Reshaping a minibinder against a putative Fis-like DNA-binding protein

The target was a putative Fis-like DNA-binding protein from Sutterellaceae.

Target sequence: MTEAEKKQGDNEQDELARLVVSRVEDYVRDLDGVDGLPIHGMIVSAVERPLFRWAMNKAGQNQKLAAKILGINRNTLHKKLREQGFWNAP

Starting binder sequence: SEELSEEEKKEKEELRKLLNEMVESAKEIGQKEMEKLEKKGVPKEQLERIYSNFIGIIYAALALLQ

A model of the two together, with the target as the first chain:
């Protein structure tokens, strides 16, 4: 059921999504029976760690302001910062 | 363009640094996950392909942001 997600719109975003999906398909193919690899978490963490650091720097280490810059809930940011070990980082 | 303001130059440099940090973050995460798979007995050649494809996913996504 992969219909409808490819609707007409910004063609540039559709090409980005297609490229990422193609790379993910290659990734899965090369796993060759390896289960349990946390690709979702790996991708999300790889992007979120530097993004959250950047936002906290922009916010002068104010989590409320950083959450606003990031467009996410303050409590969500706080939880993710703890998980990533940012608690005592400047 | 030749008419970039100092603020625009600073913004471009900040983006470049952020994207580089995302690549470095991906390398750290990928290496840690490959170590876990190695302990499970995944052959080294397969680990190299898995790692390379993961890093390739990151580069592909980031290249379109520039």
């Amino acid at each position: 059921m992969t219909e409808a997600e490819k609707k007409q719109g910004d063609n540039e975003q559709d090409e980005l999504a297609r490229l990422v999906v193609s790379r993910v398909e290659d990734y899965v193919r090369d796993l060759d029976g390896v289960d349990g690899l946390p690709i979702h978490g790996m991708i999300v963490s790889a992007v979120e760690r530097p993004l959250f650091r950047w936002a906290m720097n922009k916010a002068g280490q104010n989590q409320k302001l950083a959450a606003k810059i990031l467009g996410i809930n303050r409590n969500t940011l706080h939880k993710k910062l703890r998980e990533q070990g940012f608690w005592n980082a400047p | 363009s030749e008419e970039l303001s100092e603020e625009e130059k600073k913004e471009k440099e900040e983006l470049r640094k952020l994207l580089n940090e995302m690549v470095e973050s991906a390398k750290e995460i990928g290496q840690k996950e490959m170590e876990k798979l190695e302990k499970k007995g995944v052959p080294k050649e397969q680990l190299e392909r898995i790692y390379s494809n993961f890093i390739g996913i990151i580069y592909a996504a980031l290249a379109l942001l520039q």

All structures and binding outcomes described here were predicted computationally rather than measured.

The first round, A60T/A61L/L64M in the binder's second helix, came out ahead of the starting design in the prediction. Binder A60 had rested against target L19, whereas threonine also reached target L16 and V20 and hydrogen bonded to R23. Binder L61 firmed up a marginal contact with target V20, and M64 extended a contact with target L16 to include A17. The new side chains probably covered this hydrophobic patch more fully, though their contributions could not be separated. This variant became the current lead.

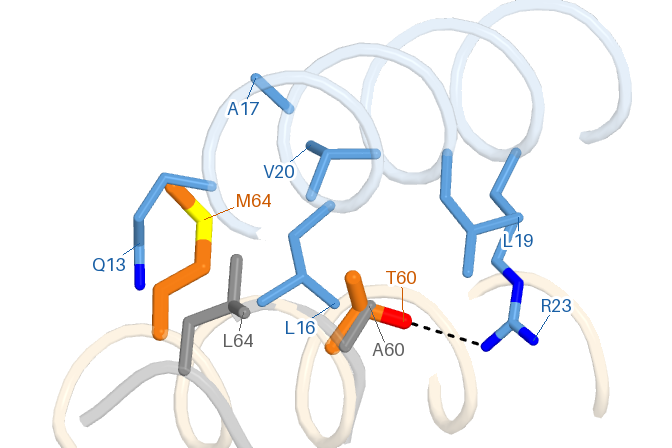
L64M and A60T near target Q13, L16, A17, L19, V20 and R23, with the old binder laid onto the new pose, old side chains gray, new ones orange and target residues blue. Dashes in these pictures mark polar contacts in a single prediction; the text goes by what most predictions agree on, which may be fewer bonds.

Round two, M22F/S25I/F54L, was predicted to diminish binding greatly. In the binder's first helix, M22 had lain against target V47 and P50, and S25 had hydrogen bonded to the backbone of target A46. In the second helix, F54 had occupied a hydrophobic site. The variant could not be placed reliably, so its contacts were unknown. Isoleucine lacks serine's hydroxyl, which offered one possible explanation.

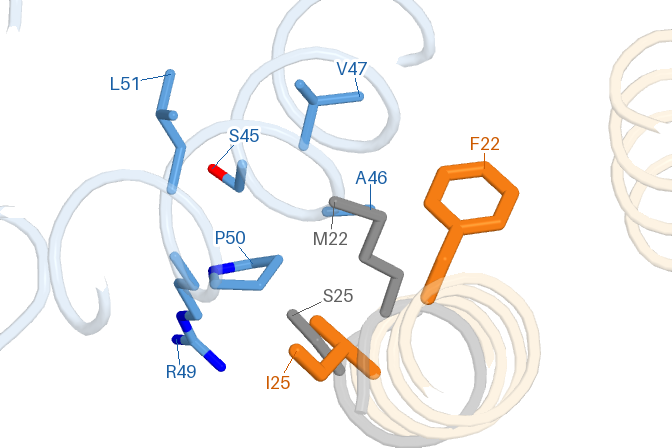
S25I and M22F beside target S45, A46, V47, R49, P50 and L51.

With E14Y/E21Q/A63V in round three, predicted binding was sharply reduced. Binder E14, in the first helix, had formed a salt bridge with target K58 and a hydrogen bond with W54, while binder E21 and A63 had only grazed target P50 and L16, respectively. No dependable complex emerged. Losing the negative charge at position 14 was a plausible cause, but it was not tested alone.

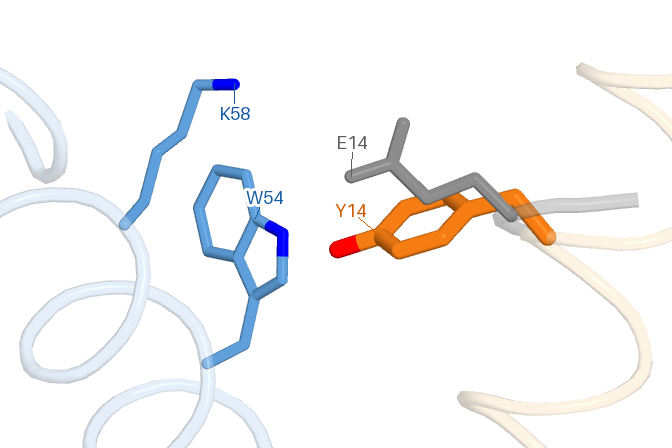
E14Y with target W54 and K58.

Round four made I29M/K40R in the first helix and came out behind in the prediction. Binder I29 had sat against target M42, S45 and A46, but methionine only brushed M42 and S45. Binder R40 kept lysine's salt bridge to target D35 and added a hydrogen bond to its backbone. In this setting, the looser fit at position 29 may have outweighed that gain.

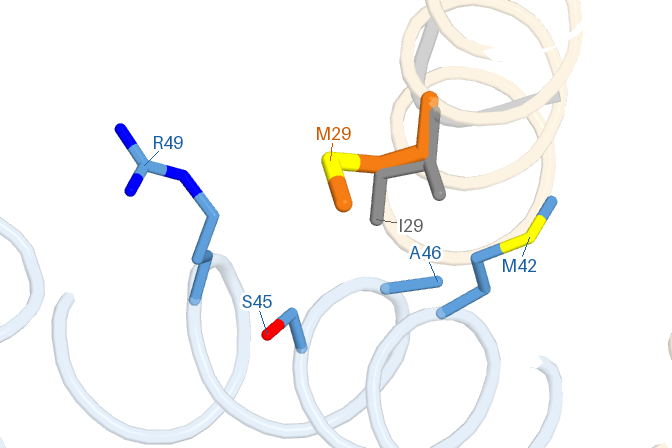
I29M facing target M42, S45, A46 and R49.

In round five, the second-helix pair L47A/N53D was predicted to be advantageous. Binder position 47 had no consistent target contact before or after. Binder N53 had touched target Y27 and hydrogen bonded to D30, whereas aspartate lay against target D26 and Y27, close to the negative charges of D26 and D30. Like charges normally repel, so the contacts did not readily explain the gain. Both replacements entered the current lead.

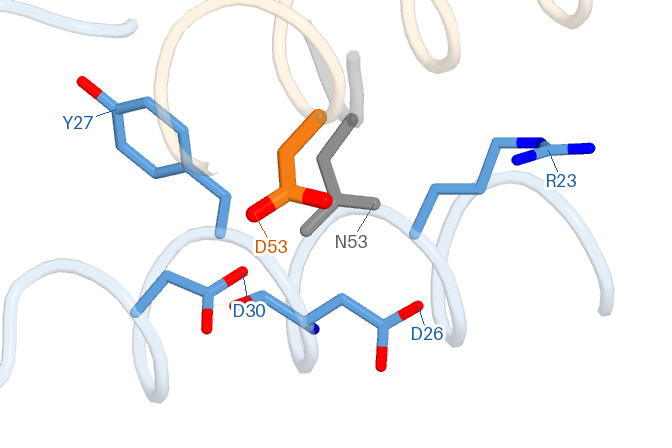
N53D among target R23, D26, Y27 and D30.

Round six, I29L/D53G/G56Q, came out far behind in the prediction. Binder L29 retained target S45 and A46 but lost M42 and R49. Binder G53 left target D26 and scarcely reached Y27, and Q56 engaged target R23 no better than glycine had. Binder R49 and I50 also lost their hold on target D30, including a salt bridge. Glycine tends to destabilize helices, so moving it to position 53 may have loosened this stretch.

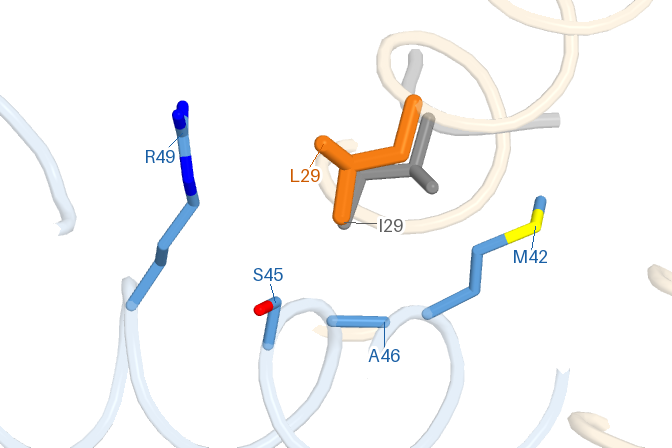
I29L alongside target M42, S45, A46 and R49.

L18I/Q46M, in round seven, was predicted to be severely damaging. Binder L18, in the first helix, had nestled against target P50, L51 and W54, but isoleucine kept only W54. Binder Q46, in the second, had hydrogen bonded to the backbone of target D30 and L31, whereas methionine merely skimmed target D30 and V34. Either the altered branching at position 18 or the missing amide at position 46 could have been responsible.

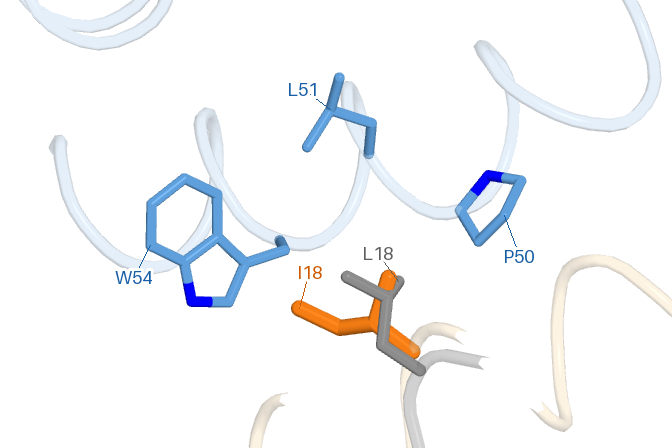
L18I next to target P50, L51 and W54.

Predicted binding was reduced by S25L/E33F/G56S in round eight. Binder L25 added contact with target R49 but gave up the hydrogen bond to the A46 backbone. Farther along the first helix, F33 met target L31, P38 and M42, where glutamate had met L37 and M42. Binder S56 settled against target R23, while binder T60 lost its hydrogen bond to that residue and its contact with target L16. The added contacts apparently did not repay these losses.

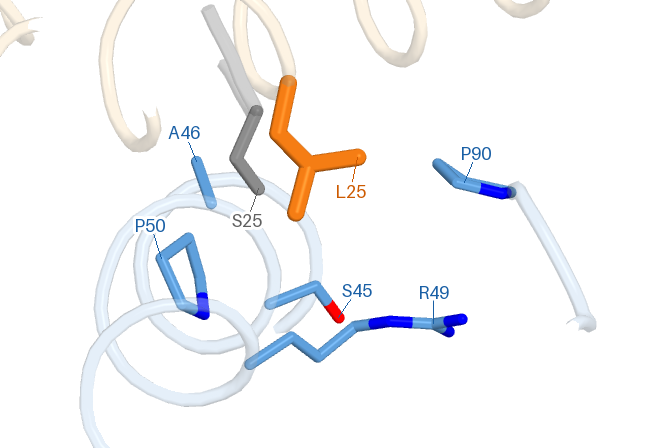
S25L with target S45, A46, R49, P50 and P90.

Round nine introduced M22N/A26M/T60W, and predicted binding was greatly reduced. Asparagine put a polar group where binder M22 had met the nonpolar target V47 and P50. The other replacements added bulk where binder A26 had lightly touched target A46 and where T60 had fitted among target L16, L19, V20 and R23. Both a polarity mismatch and crowding were possible, but there was no trustworthy pose to distinguish them.

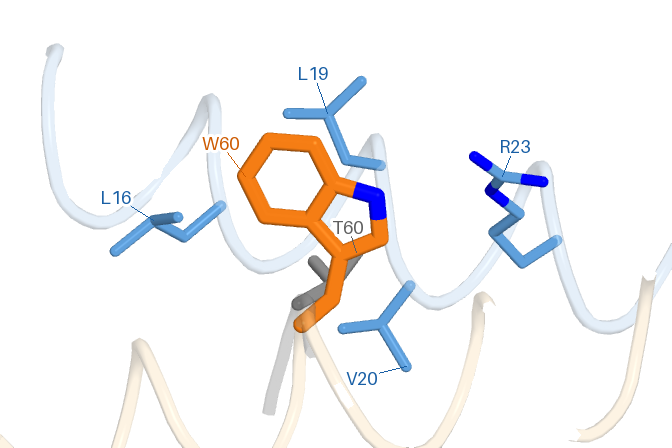
T60W near target L16, L19, V20 and R23.

In round ten, E14I/L18M/D53L was predicted to diminish binding substantially. Binder I14 lost glutamate's links to target W54 and K58, and M18 held target W54 but no longer P50 or L51. Binder L53 removed the like-charge pairing and lay against target D26, Y27 and D30, although binder Q46 lost its hydrogen bond to target L31. Any relief from repulsion seemed too small to offset the losses.

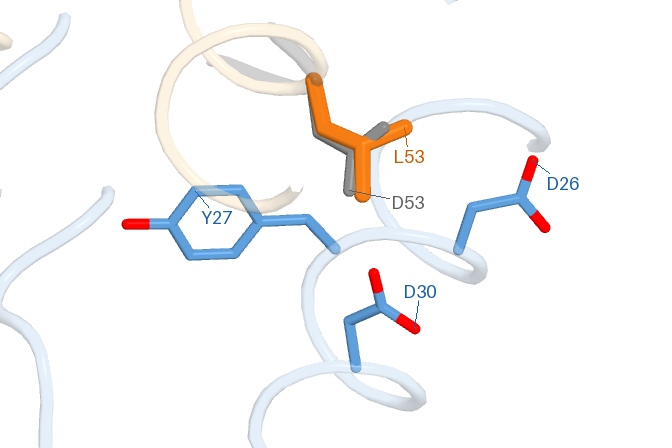
D53L beside target D26, Y27 and D30.

The prediction put I29E/R49H/F54W far behind in round eleven. Binder E29 hydrogen bonded to target S45 but abandoned target M42, A46 and R49. In the second helix, H49 still touched target D30, without arginine's salt bridge. Binder W54 kept phenylalanine's partners, target I39, M42 and I43, yet binder I57 and I58 lost contact with I43. The larger ring may have held its neighbors away from the target.

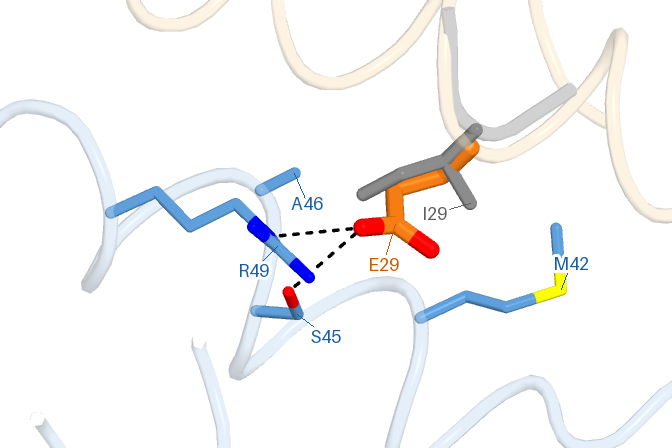
I29E opposite target M42, S45, A46 and R49.

Round twelve, E33K/E48D/G56D, was predicted to boost binding. Binder K33 touched target L37 and M42 just as glutamate had, position 48 still had no lasting contact, and D56 only grazed target R23. Elsewhere, binder M34 gained contact with target L37, and binder L37 with target V34, while binder T60 lost its hydrogen bond to target R23. A closer fit to the target loop may have helped, but the replaced residues' own contacts explained little. All three were carried into the current lead.

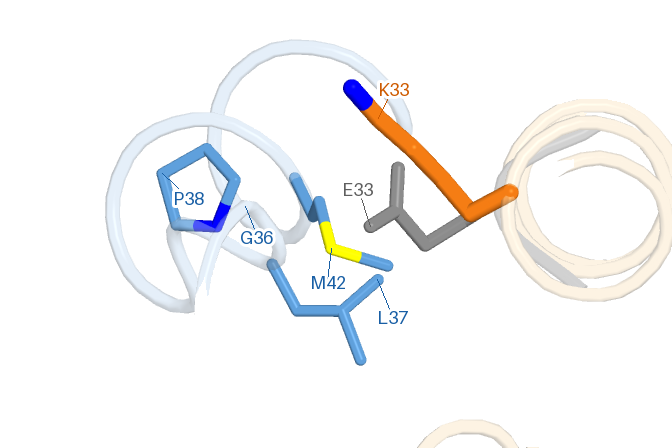
E33K by target G36, L37, P38 and M42.

Round thirteen placed I57R/L61Y/A63Y in the second helix and was predicted to be highly damaging. Binder I57 had been surrounded by target R23, V24, Y27 and I43, binder L61 had met target V20 and I43, and A63 had met target L16. The variant had no reliable placement. A positive charge in a largely hydrophobic site beside target R23, together with bulky rings nearby, probably suited this surface poorly.

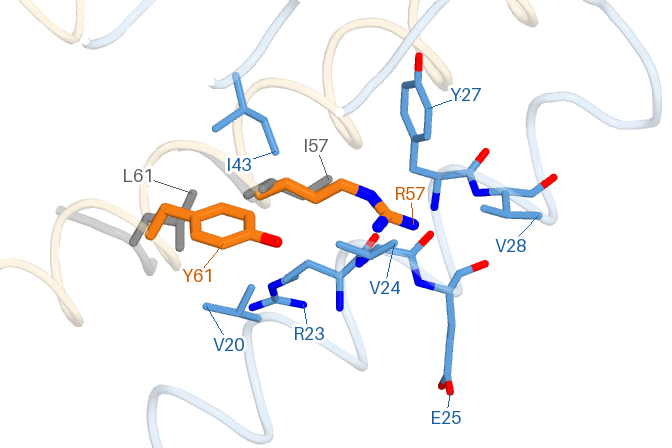
I57R and L61Y, with the variant laid onto the earlier design's pose, near target V20, R23, V24, Y27 and I43.

With I29M/Q31A/K40R in round fourteen, predicted binding was improved. Binder M29 kept isoleucine's contacts with target M42, S45 and A46, though not R49, and position 31 remained without a stable partner. Binder K40 had hardly reached target D35, whereas arginine made a salt bridge and a backbone hydrogen bond there. In the second helix, D56 gained a salt bridge to target R23, and T60 recovered its hydrogen bond to it.

This variant became the current lead, even though I29M/K40R had come out behind in the round four prediction. The difference could have come from Q31A, since alanine favors helices, or from the replacements adopted in between.

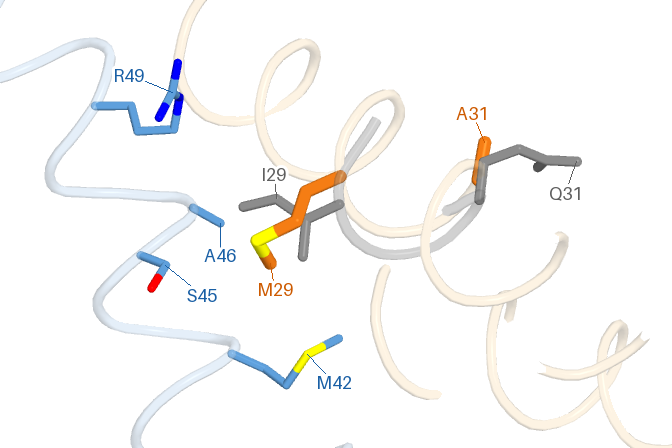
I29M and Q31A with target M42, S45, A46 and R49.

E14Y/M22F, in round fifteen, came out far behind in the prediction. Tyrosine removed the charge that had paired binder E14 with target K58, and phenylalanine put a rigid ring where the flexible M22 had fitted against target V47 and P50. No credible complex was obtained. Each replacement had appeared in an earlier round with the same result, which cast suspicion on both without isolating either.

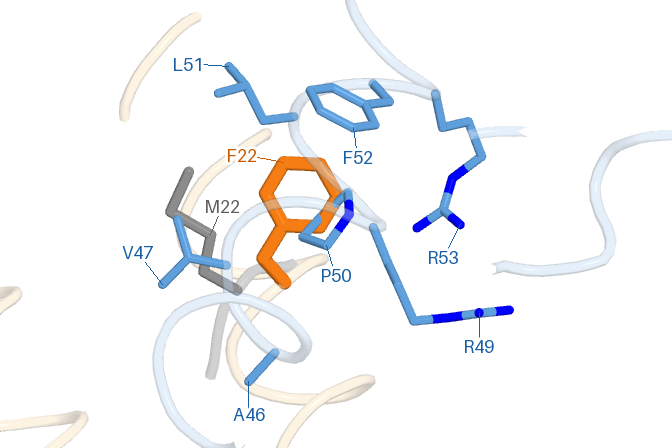
M22F, with the variant laid onto the earlier design's pose, near target A46, V47, P50 and L51.

Round sixteen, E21V/D53N/D56F, was predicted to diminish binding sharply. Binder V21 exchanged a salt bridge with target R53 for contact with P50, and binder F56 stayed against target R23 without aspartate's salt bridge. Binder N53 regained its hydrogen bond to target D30, but I57 lost target Y27 and I39, and T60 lost target L19. The forfeited charge pairs and nonpolar contacts probably mattered more than the restored hydrogen bond.

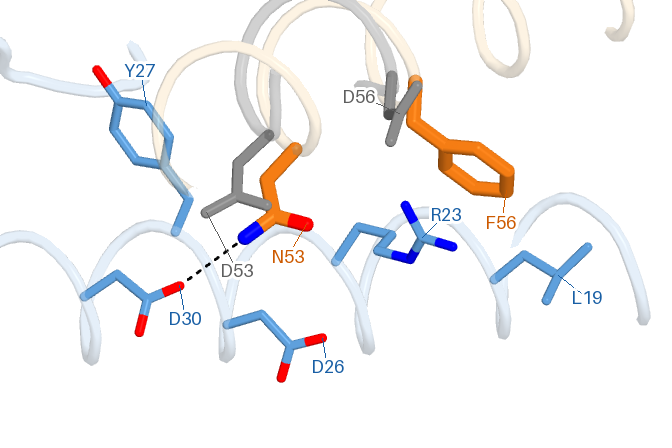
D53N and D56F among target L19, R23, D26, Y27 and D30.

The best design overall was the one from round fourteen, carrying I29M/Q31A/E33K/K40R/L47A/E48D/N53D/G56D/A60T/A61L/L64M. It came out far ahead of the starting design in the prediction, and its interface was modelled with confidence.

Final binder sequence: SEELSEEEKKEKEELRKLLNEMVESAKEMGAKKMEKLEKRGVPKEQADRIYSDFIDIIYTLLAMLQ

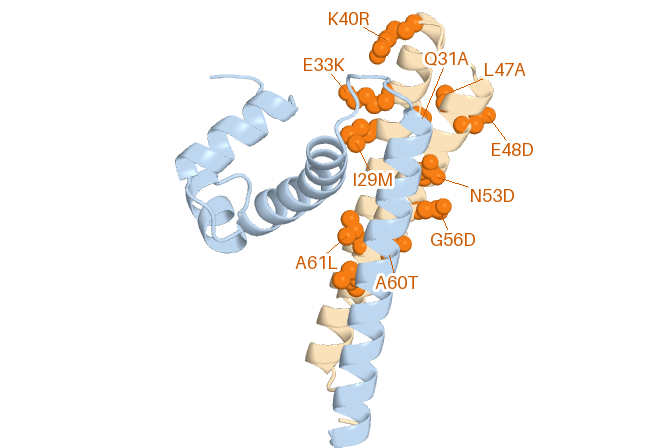
The whole final complex, with the target pale blue, the binder pale orange and side chains that differ from the start as orange spheres.

Overall, the predictions favored a hydrophobic face spanning both binder helices. In the first, L18 and M22 supplied nonaromatic side chains for target V47, P50, L51 and W54, while isoleucine or, depending on context, methionine at position 29 covered target M42, S45 and A46. In the second, I50, F54, I57 and I58 covered the surface around target Y27 and I43, and T60, L61 and M64 extended that coverage to target L16 and V20.

Around this face, the favored designs kept specific polar partners. Binder E14, E21 and D56 offered negative charges to target K58, R53 and R23, respectively, and binder R40 and R49 offered positive ones to target D35 and D30. The small hydroxyl side chain of binder S25 and the amide of Q46 hydrogen bonded to the target backbone. Binder D53 was retained despite its acidic neighbors, for reasons that remained unclear.

The predictions disfavored variants that put aromatic rings at binder positions 14, 22, 60 or 61, reshaped L18 or F54, introduced charge at 29 or 57, or traded those hydrogen bonds and salt bridges for nonpolar bulk. Because every round combined replacements, these preferences were better established for the combinations than for any single residue.